# Refining a nanobody against a DUF2288 protein

The target is a DUF2288 family protein from Oligoflexus, or possibly one domain of it. The site spans a helix near its N-terminus and neighboring strands and loops, with both hydrophobic and charged side chains.

Target sequence: MSQNPELELRPKLAAEVDIAPWSALVRHFAFGRVYVVRPPWDILDAALALHRDDKAAVQEAMTQKRLEQPHDEEVQAWVTTNANFDVLVISPFVLIQVQNDRQT

Starting nanobody: QVQLVESGGGLVRPGGSLRLSCAASGSTFGISIMGWYRQAPGKQRELVARIIRSGNANYADSVKGRFTISRDNAKNAVYLQMNSLKPEDTAVYYCNALDRSYGRISYWGQGTQVTVSS

Modelled complex:
């Protein structure tokens, strides 16, 4: 009997989420590993799509700018503020998402 | 819902040691980060240490080399071993847990007092 892997996978990936300031992410960014997850996607939506190798979902998210490498202008802002991010590694990708203040 | 219960606080002389424990109960499957914060009277709450499920840990500079955080995933527990305690470590210590499964939910314990006094 197979279990429902979707129910187990999302909490499993969520359990690996960390918090890091931009200063801790700069090296990964320099190597091109950092991808920003933007609303309406949550970092776990991106992680699930990448983990499952769902090429169509990933391509659609990139086309819609919900998953992309950081732009130079926002990186400059993050350097100035040393912003904090939710971080999740799905090798070789380092997924980041700006923390949502409404979830305090 | 997740409930966090701290224990292990107390009064200790400078140079002494204490071990704090925090047990999580309830719907704990999506908890990614557990950790300890502290708040001294008249000061803001500050991070002391945090640890993810894989065991990767981060510490405040003021406690590096003296404090060690560890985690027992089977028991849903986090521990803080505090060695070489100083009066400046006096504070209420709070356990914290973060669940990111379906949003961003942070849980806090009620706190345990640590007093380091000569």
């Amino acid at each position: 009997m197979s279990q429902n892997p979707e129910l187990e996978l999302r909490p499993k990936l969520a359990a690996e989420v960390d918090i890091a300031p931009w200063s801790a992410l700069v090296r990964h960014f320099a190597f091109g590993r950092v991808y920003v997850v933007r609303p309406p996607w949550d970092i776990l939506d991106a992680a699930l799509a990448l983990h499952r190798d769902d090429k169509a979902a990933v391509q659609e998210a990139m086309t819609q700018k919900r998953l992309e490498q950081p732009h130079d202008e926002e990186v400059q802002a993050w350097v100035t503020t040393n912003a904090n991010f939710d971080v999740l590694v799905i090798s070789p990708f380092v997924l980041i998402q700006v923390q949502n203040d409404r979830q305090t | 819902q997740v409930q966090l219960v701290e224990s292990g606080g107390g009064l200790v002389r400078p140079g002494g040691s204490l071990r704090l424990s925090c047990a999580a109960s309830g719907s704990t499957f999506g908890i990614s980060i557990m950790g300890w914060y502290r708040q001294a009277p008249g000061k803001q709450r500050e991070l002391v240490a945090r640890i993810i499920r894989s065991g990767n840990a981060n510490y405040a500079d003021s406690v590096k080399g003296r404090f060690t955080i560890s985690r027992d995933n089977a028991k849903n527990a986090v521990y803080l071993q505090m060695n070489s305690l100083k009066p400046e470590d006096t504070a209420v210590y709070y356990c914290n847990a973060l669940d990111r499964s379906y949003g961003r939910i942070s849980y806090w314990g009620q706190g345990t007092q640590v007093t380091v006094s000569s």

Numbering runs sequentially along each chain, without an antibody numbering scheme. Every structure and outcome here is computed, and none is measured. Each trial is compared with the parent sequence, the strongest design up to that point.

## Trial 1: isoleucine in place of Arg50

Arg50, in the binder's CDR2, lies against target Ile19 and hydrogen-bonds to its backbone. The substitution is predicted to be harmful, leaving no reliable binding arrangement. Isoleucine probably lacks the reach and polar tip this position needs.

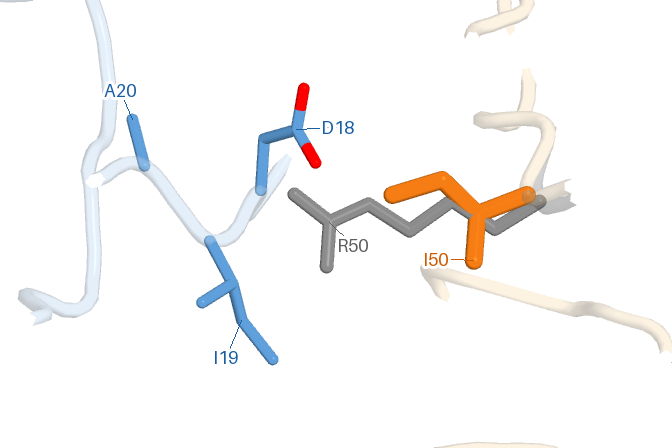
Isoleucine (orange) replaces Arg50 (gray), overlaid on the parent's pose beside target Asp18, Ile19 and Ala20 (blue). Dashes in these pictures mark polar contacts in a single prediction; the description keeps to bonds found in a majority of the models.

## Trial 2: leucine in place of Gly30, glutamate in place of Tyr102

The binder's Gly30, in CDR1, grazes target Pro11, Ala14 and Ala15, while its Tyr102, in CDR3, rests on target Arg10. Together the substitutions are predicted to be harmful, and the complex becomes uncertain. Crowding by leucine or loss of the aromatic ring could be responsible.

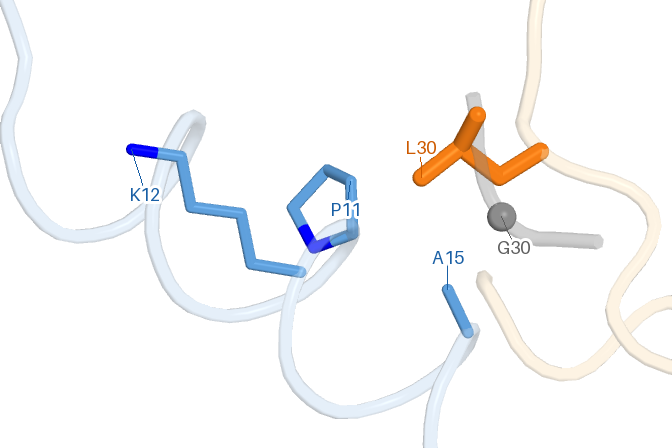
Leucine replaces Gly30 near target Pro11, Lys12 and Ala15.

## Trial 3: serine in place of Gly103

The binder's Gly103, in CDR3, only brushes target Gln103. Serine is predicted to be harmful, with no dependable placement of the nanobody. So faint a contact explains little, though the loop may need glycine's backbone freedom.

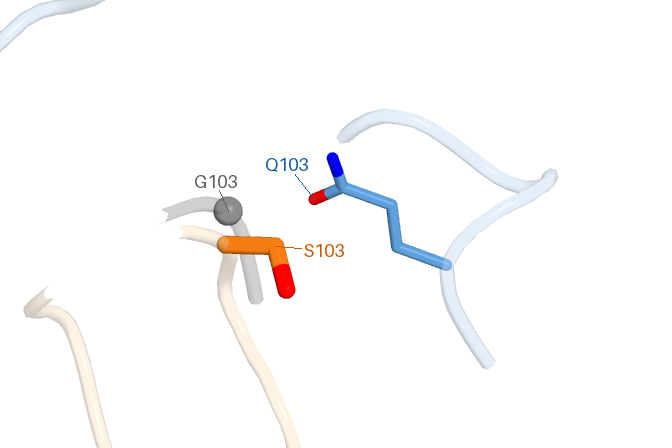
Serine replaces Gly103, overlaid beside target Gln103.

## Trial 4: serine in place of Phe29, tryptophan in place of Arg100

Phe29 of CDR1 covers target Pro11. Arg100 of CDR3 touches target Val17 and forms salt bridges with target Asp42 and Asp86. This pair is predicted to be very helpful, and both substitutions enter the parent sequence.

Ser29 only skims target Pro11 and Ala15, but Trp100 nestles among target Ala14, Val17, Asp42, Ile43, Leu44 and Asp86. The binder's Arg104 gains contact with target Asp86, while its Arg50 loses the backbone hydrogen bond. A broad ring plausibly suits this partly hydrophobic patch, although neither substitution is tested alone.

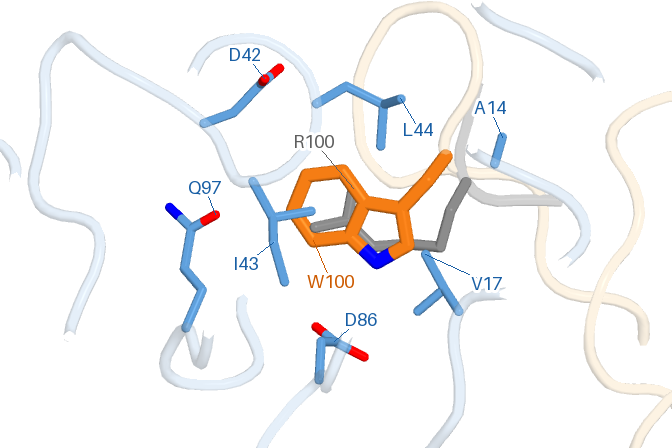
Tryptophan replaces Arg100 among target Ala14, Val17, Asp42, Ile43, Leu44 and Asp86.

## Trial 5: asparagine in place of Gly30, alanine in place of Ser101

The binder's Gly30 sits lightly against the target's Pro11 helix, and Ser101 of CDR3 hydrogen-bonds through its backbone to target Arg10. The combination is predicted to be very harmful. No credible complex emerges, and this trial cannot separate the two effects.

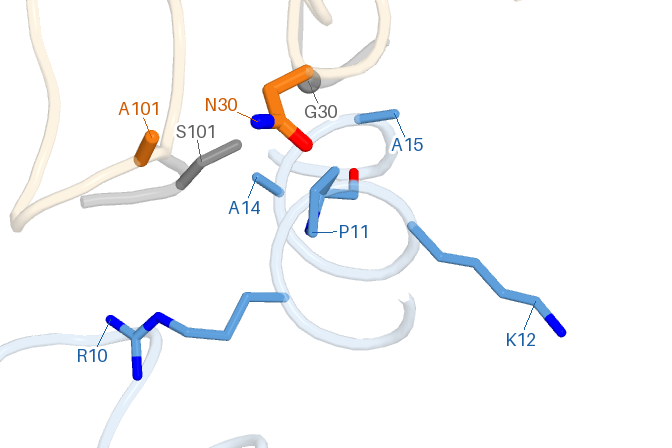
Asparagine replaces Gly30 and alanine replaces Ser101, overlaid near target Arg10, Pro11, Ala14 and Ala15.

## Trial 6: serine in place of Arg50

The binder's Arg50 now simply leans on target Ile19. Shortening it to serine is predicted to be harmful.

Ser50 hardly reaches that residue, and the nanobody shifts. Its Asn56 and Asn58 gain hydrogen bonds to target Asp18 and Ile19, respectively, but its Ser32 loses hold of target Ala15 and Val17. As with isoleucine, a shorter, uncharged side chain seems a poor stand-in.

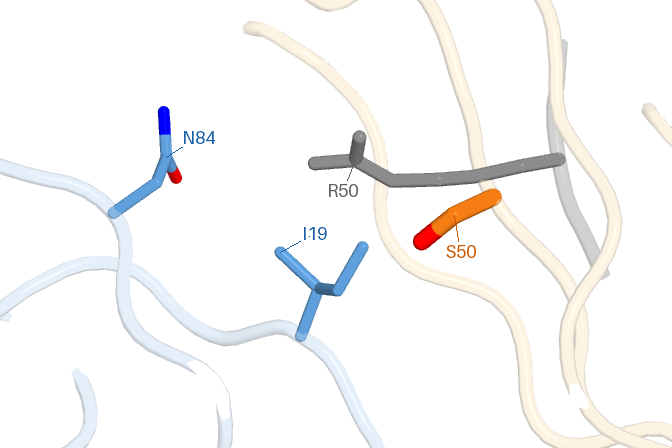
Serine replaces Arg50 near target Ile19 and Asn84.

## Trial 7: alanine in place of Ile33

Ile33 of CDR1 sits against target Asp18 and Ile19. Trimming it is predicted to be very harmful. Ala33 keeps no consistent contact, and the binder's Ser101 and Tyr102 also release target Arg10. Isoleucine's bulk probably helps seat the whole interface.

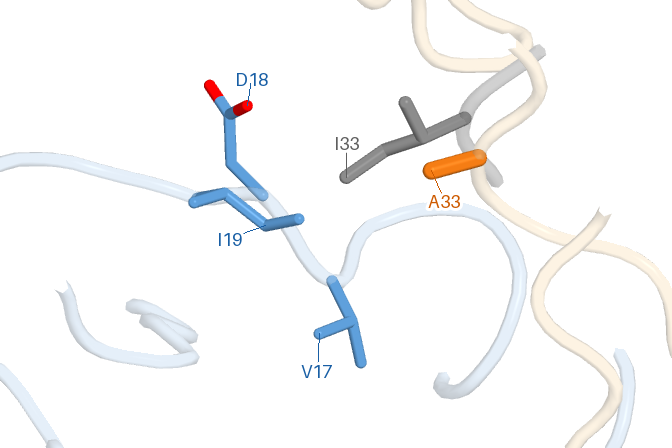
Alanine replaces Ile33 beside target Val17, Asp18 and Ile19.

## Trial 8: leucine in place of Tyr102, serine in place of Arg104

In CDR3, Tyr102 lies along target Arg10, while Arg104 touches target Gln99 and forms salt bridges with target Asp86 and Asp101. Replacing both is predicted to be very harmful, and the binding mode is left unresolved. Losing the ring, the charge or both could account for it.

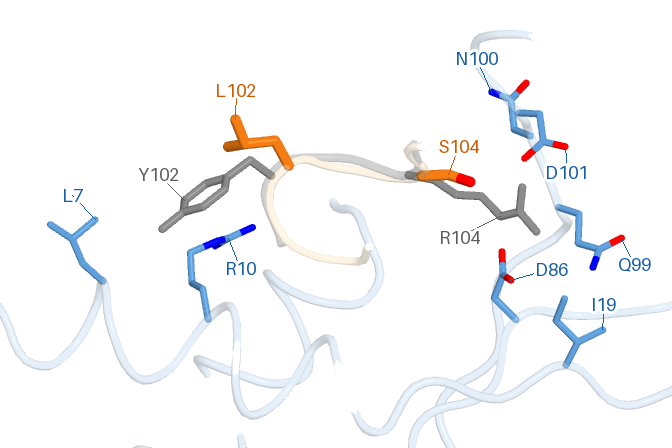
Leucine replaces Tyr102 and serine replaces Arg104, overlaid near target Arg10, Asp86, Gln99 and Asp101.

## Trial 9: lysine in place of Arg104

The binder's Arg104 links target Asp86 and Asp101 and rests on target Gln99. Lysine has the same charge, yet is predicted to be very harmful.

Lys104 retains only the salt bridge to target Asp86, and the binder's Trp100 slips off target Asp42. Arginine's wide, flat guanidinium group can likely engage several partners in a way that lysine's amine cannot.

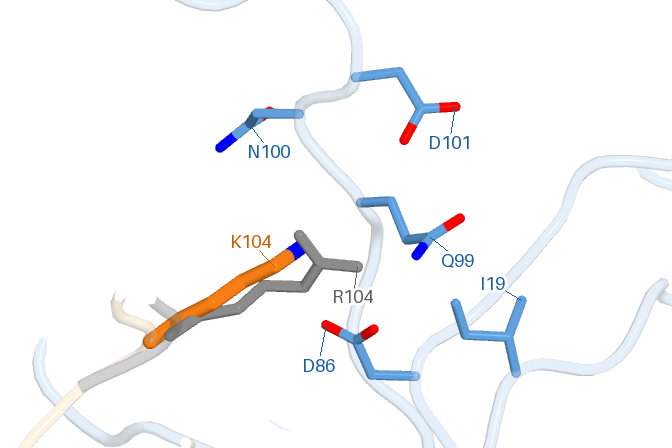
Lysine replaces Arg104 near target Asp86, Gln99 and Asp101.

## Trial 10: glycine in place of Ser29, glutamate in place of Asp99

Both binder residues are marginal contacts: Ser29 with target Pro11 and Ala15, and Asp99, in CDR3, with target Ala14. The pair is predicted to be very harmful and yields no trustworthy complex. The contacts do not explain this, though altered loop shapes might.

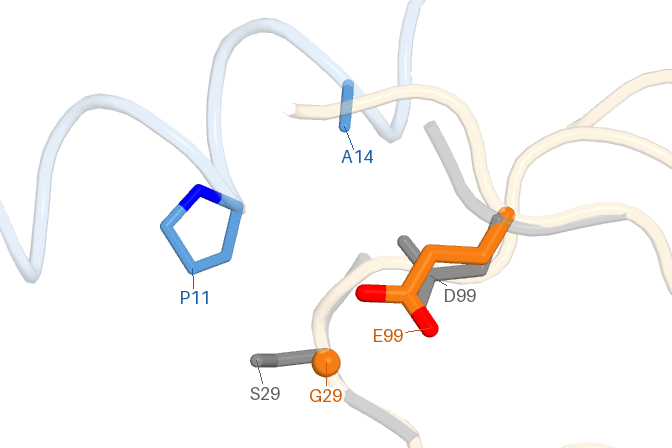
Glycine replaces Ser29 and glutamate replaces Asp99, overlaid near target Pro11 and Ala14.

## Trial 11: glutamine in place of Ser101

The binder's Ser101 meets target Arg10 through a backbone hydrogen bond. Glutamine here is predicted to be very harmful.

Gln101 keeps that bond and reaches target Pro11, but the nanobody moves. Its Ser32 loses a hydrogen bond to target Val17, and its Tyr102 leaves target Arg10. Serine's particular size and hydroxyl may be what keep the loop in register.

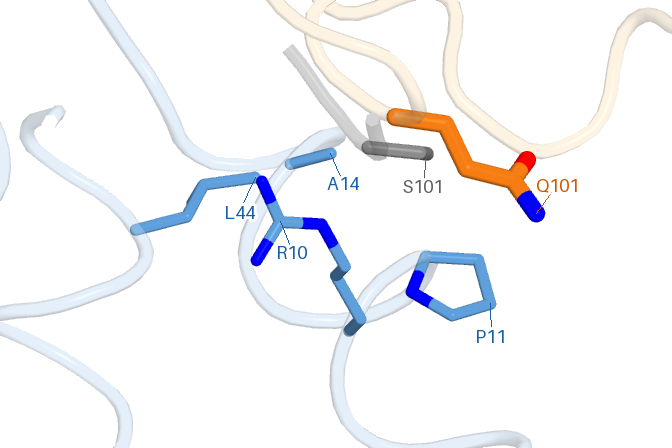
Glutamine replaces Ser101 beside target Arg10, Pro11 and Ala14.

## Trial 12: glutamate in place of Arg104, lysine in place of Ile105

In CDR3, Arg104 pairs with target Asp86 and Asp101, and Ile105 just grazes target Arg102. These substitutions are predicted to be very harmful, with no convincing fit. Glutamate would likely be repelled by the aspartates, but lysine's share is unknown.

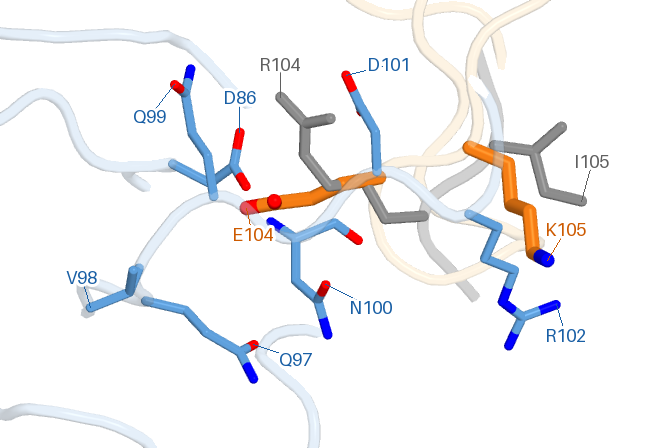
Glutamate replaces Arg104 and lysine replaces Ile105, overlaid near target Asp86, Gln99, Asp101 and Arg102.

## Trial 13: methionine in place of Gly30

The binder's Gly30 lies just within reach of target Pro11, Ala14 and Ala15. Methionine is predicted to be harmful.

Met30 contacts target Arg10 and Pro11, and the binder's Arg50 regains its hydrogen bond to target Ile19. However, the binder's Ser32 comes away from target Ala15 and Val17. A side chain here may prop CDR1 off the helix, which would also fit the leucine and asparagine trials.

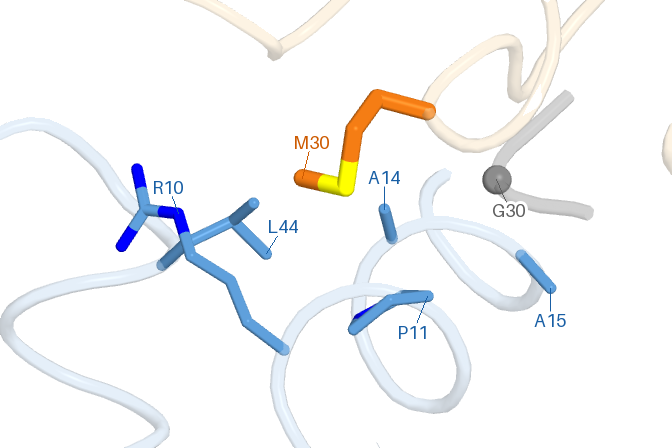
Methionine replaces Gly30 beside target Arg10, Pro11, Ala14 and Ala15.

## Trial 14: histidine in place of Arg104

The binder's Arg104 reaches target Asp86, Gln99 and Asp101. With histidine, the change is predicted to be very harmful, and the nanobody cannot be placed reliably. Shorter and mostly neutral, histidine probably reproduces neither arginine's span nor its charge.

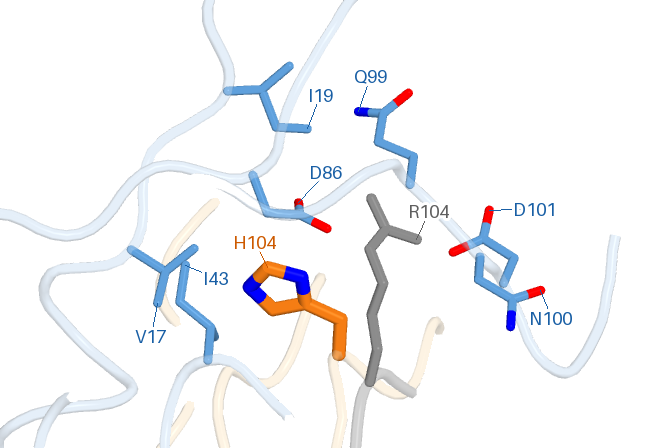
Histidine replaces Arg104, overlaid near target Asp86, Gln99 and Asp101.

## Trial 15: alanine in place of Ser101

The binder's Ser101, whose backbone bonds to target Arg10, now changes to alanine alone. This is predicted to be very harmful, with no well-defined complex, so it could have sufficed in trial 5. Alanine has the same backbone, leaving the loss unexplained by that contact. The hydroxyl may help shape CDR3.

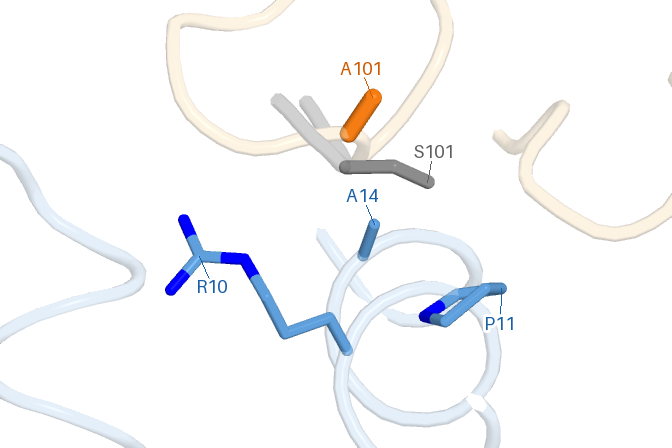
Alanine replaces Ser101, overlaid near target Arg10, Pro11 and Ala14.

## Trial 16: glycine in place of Ile52

Ile52 of CDR2 presses on target Asp18. Removing its side chain is predicted to be helpful, and Gly52 joins the parent sequence.

Glycine only brushes target Asp18 and Ile19, and the nanobody repositions. Its Arg50 leaves target Ile19 to touch Gln99 and form a salt bridge with Asp86, while its Arg53 hydrogen-bonds to the backbone of target Ala15. The binder's Ser32 loses its hydrogen bond to target Val17, and its Trp100 loses contact with target Asp86. Clearing hydrophobic bulk from beside an aspartate may allow better seating.

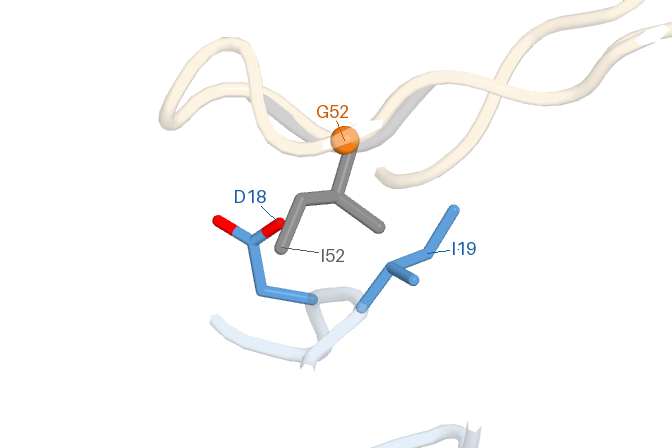
Glycine replaces Ile52 near target Asp18 and Ile19, with the earlier binder overlaid on the new pose.

## Trial 17: tyrosine in place of Trp100

The binder's Trp100 contacts target Ala14, Val17, Asp42, Ile43 and Leu44, and its backbone bonds to target Arg10. Tyrosine is predicted to be helpful and is kept.

Tyr100 gives up target Arg10 and Leu44 but retains the other contacts and adds hydrogen bonds to target Asp86 and Gln99. The binder's Ser32 and Tyr102 gain hydrogen bonds to the backbones of target Ala14 and Leu7, respectively. A ring tipped with a hydroxyl seems to satisfy both the hydrophobic patch and its polar rim.

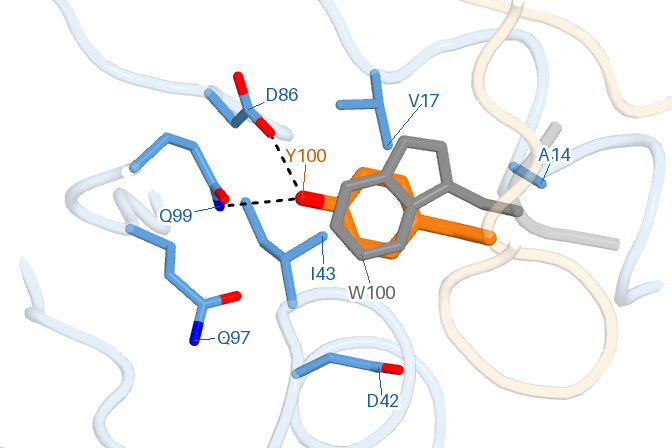
Tyrosine replaces Trp100 among target Ala14, Val17, Asp42, Ile43, Asp86 and Gln99.

## The resulting design

The best design overall carries Ser29, Gly52 and Tyr100. It is predicted to bind far better than the starting nanobody, with a confidently modelled interface.

Final nanobody: QVQLVESGGGLVRPGGSLRLSCAASGSTSGISIMGWYRQAPGKQRELVARIGRSGNANYADSVKGRFTISRDNAKNAVYLQMNSLKPEDTAVYYCNALDYSYGRISYWGQGTQVTVSS

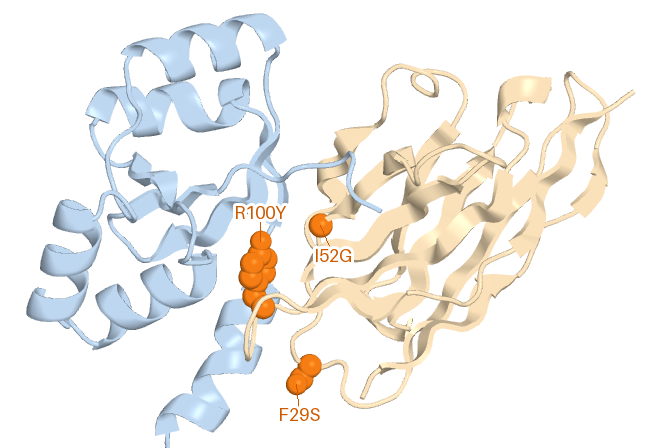
The final complex, with the target pale blue, the binder pale orange and the substituted side chains as orange spheres.

## What this target wants from a binder

The predictions favor an aromatic residue at binder position 100, preferably tyrosine, covering target Ala14, Val17 and Ile43 while bonding to Asp86 and Gln99. Around it, binder Ile33 supplies bulk against target Asp18 and Ile19, binder Ser32 holds target Ala14, Ala15 and Val17, and binder Ser101 and Tyr102 engage target Arg10.

They also favor arginine at binder positions 50 and 104. In the final model, Arg50 makes the salt bridge to target Asp86, while Arg104 hydrogen-bonds to target Gln99 and, through its backbone, Asp42.

Glycine is preferred at binder positions 30, 52 and 103. The predictions argue against adding bulk there, trimming Ile33, or assuming that conservative swaps are safe at Ser101 and Arg104. A new contact is worth little if it pulls neighboring residues off the target.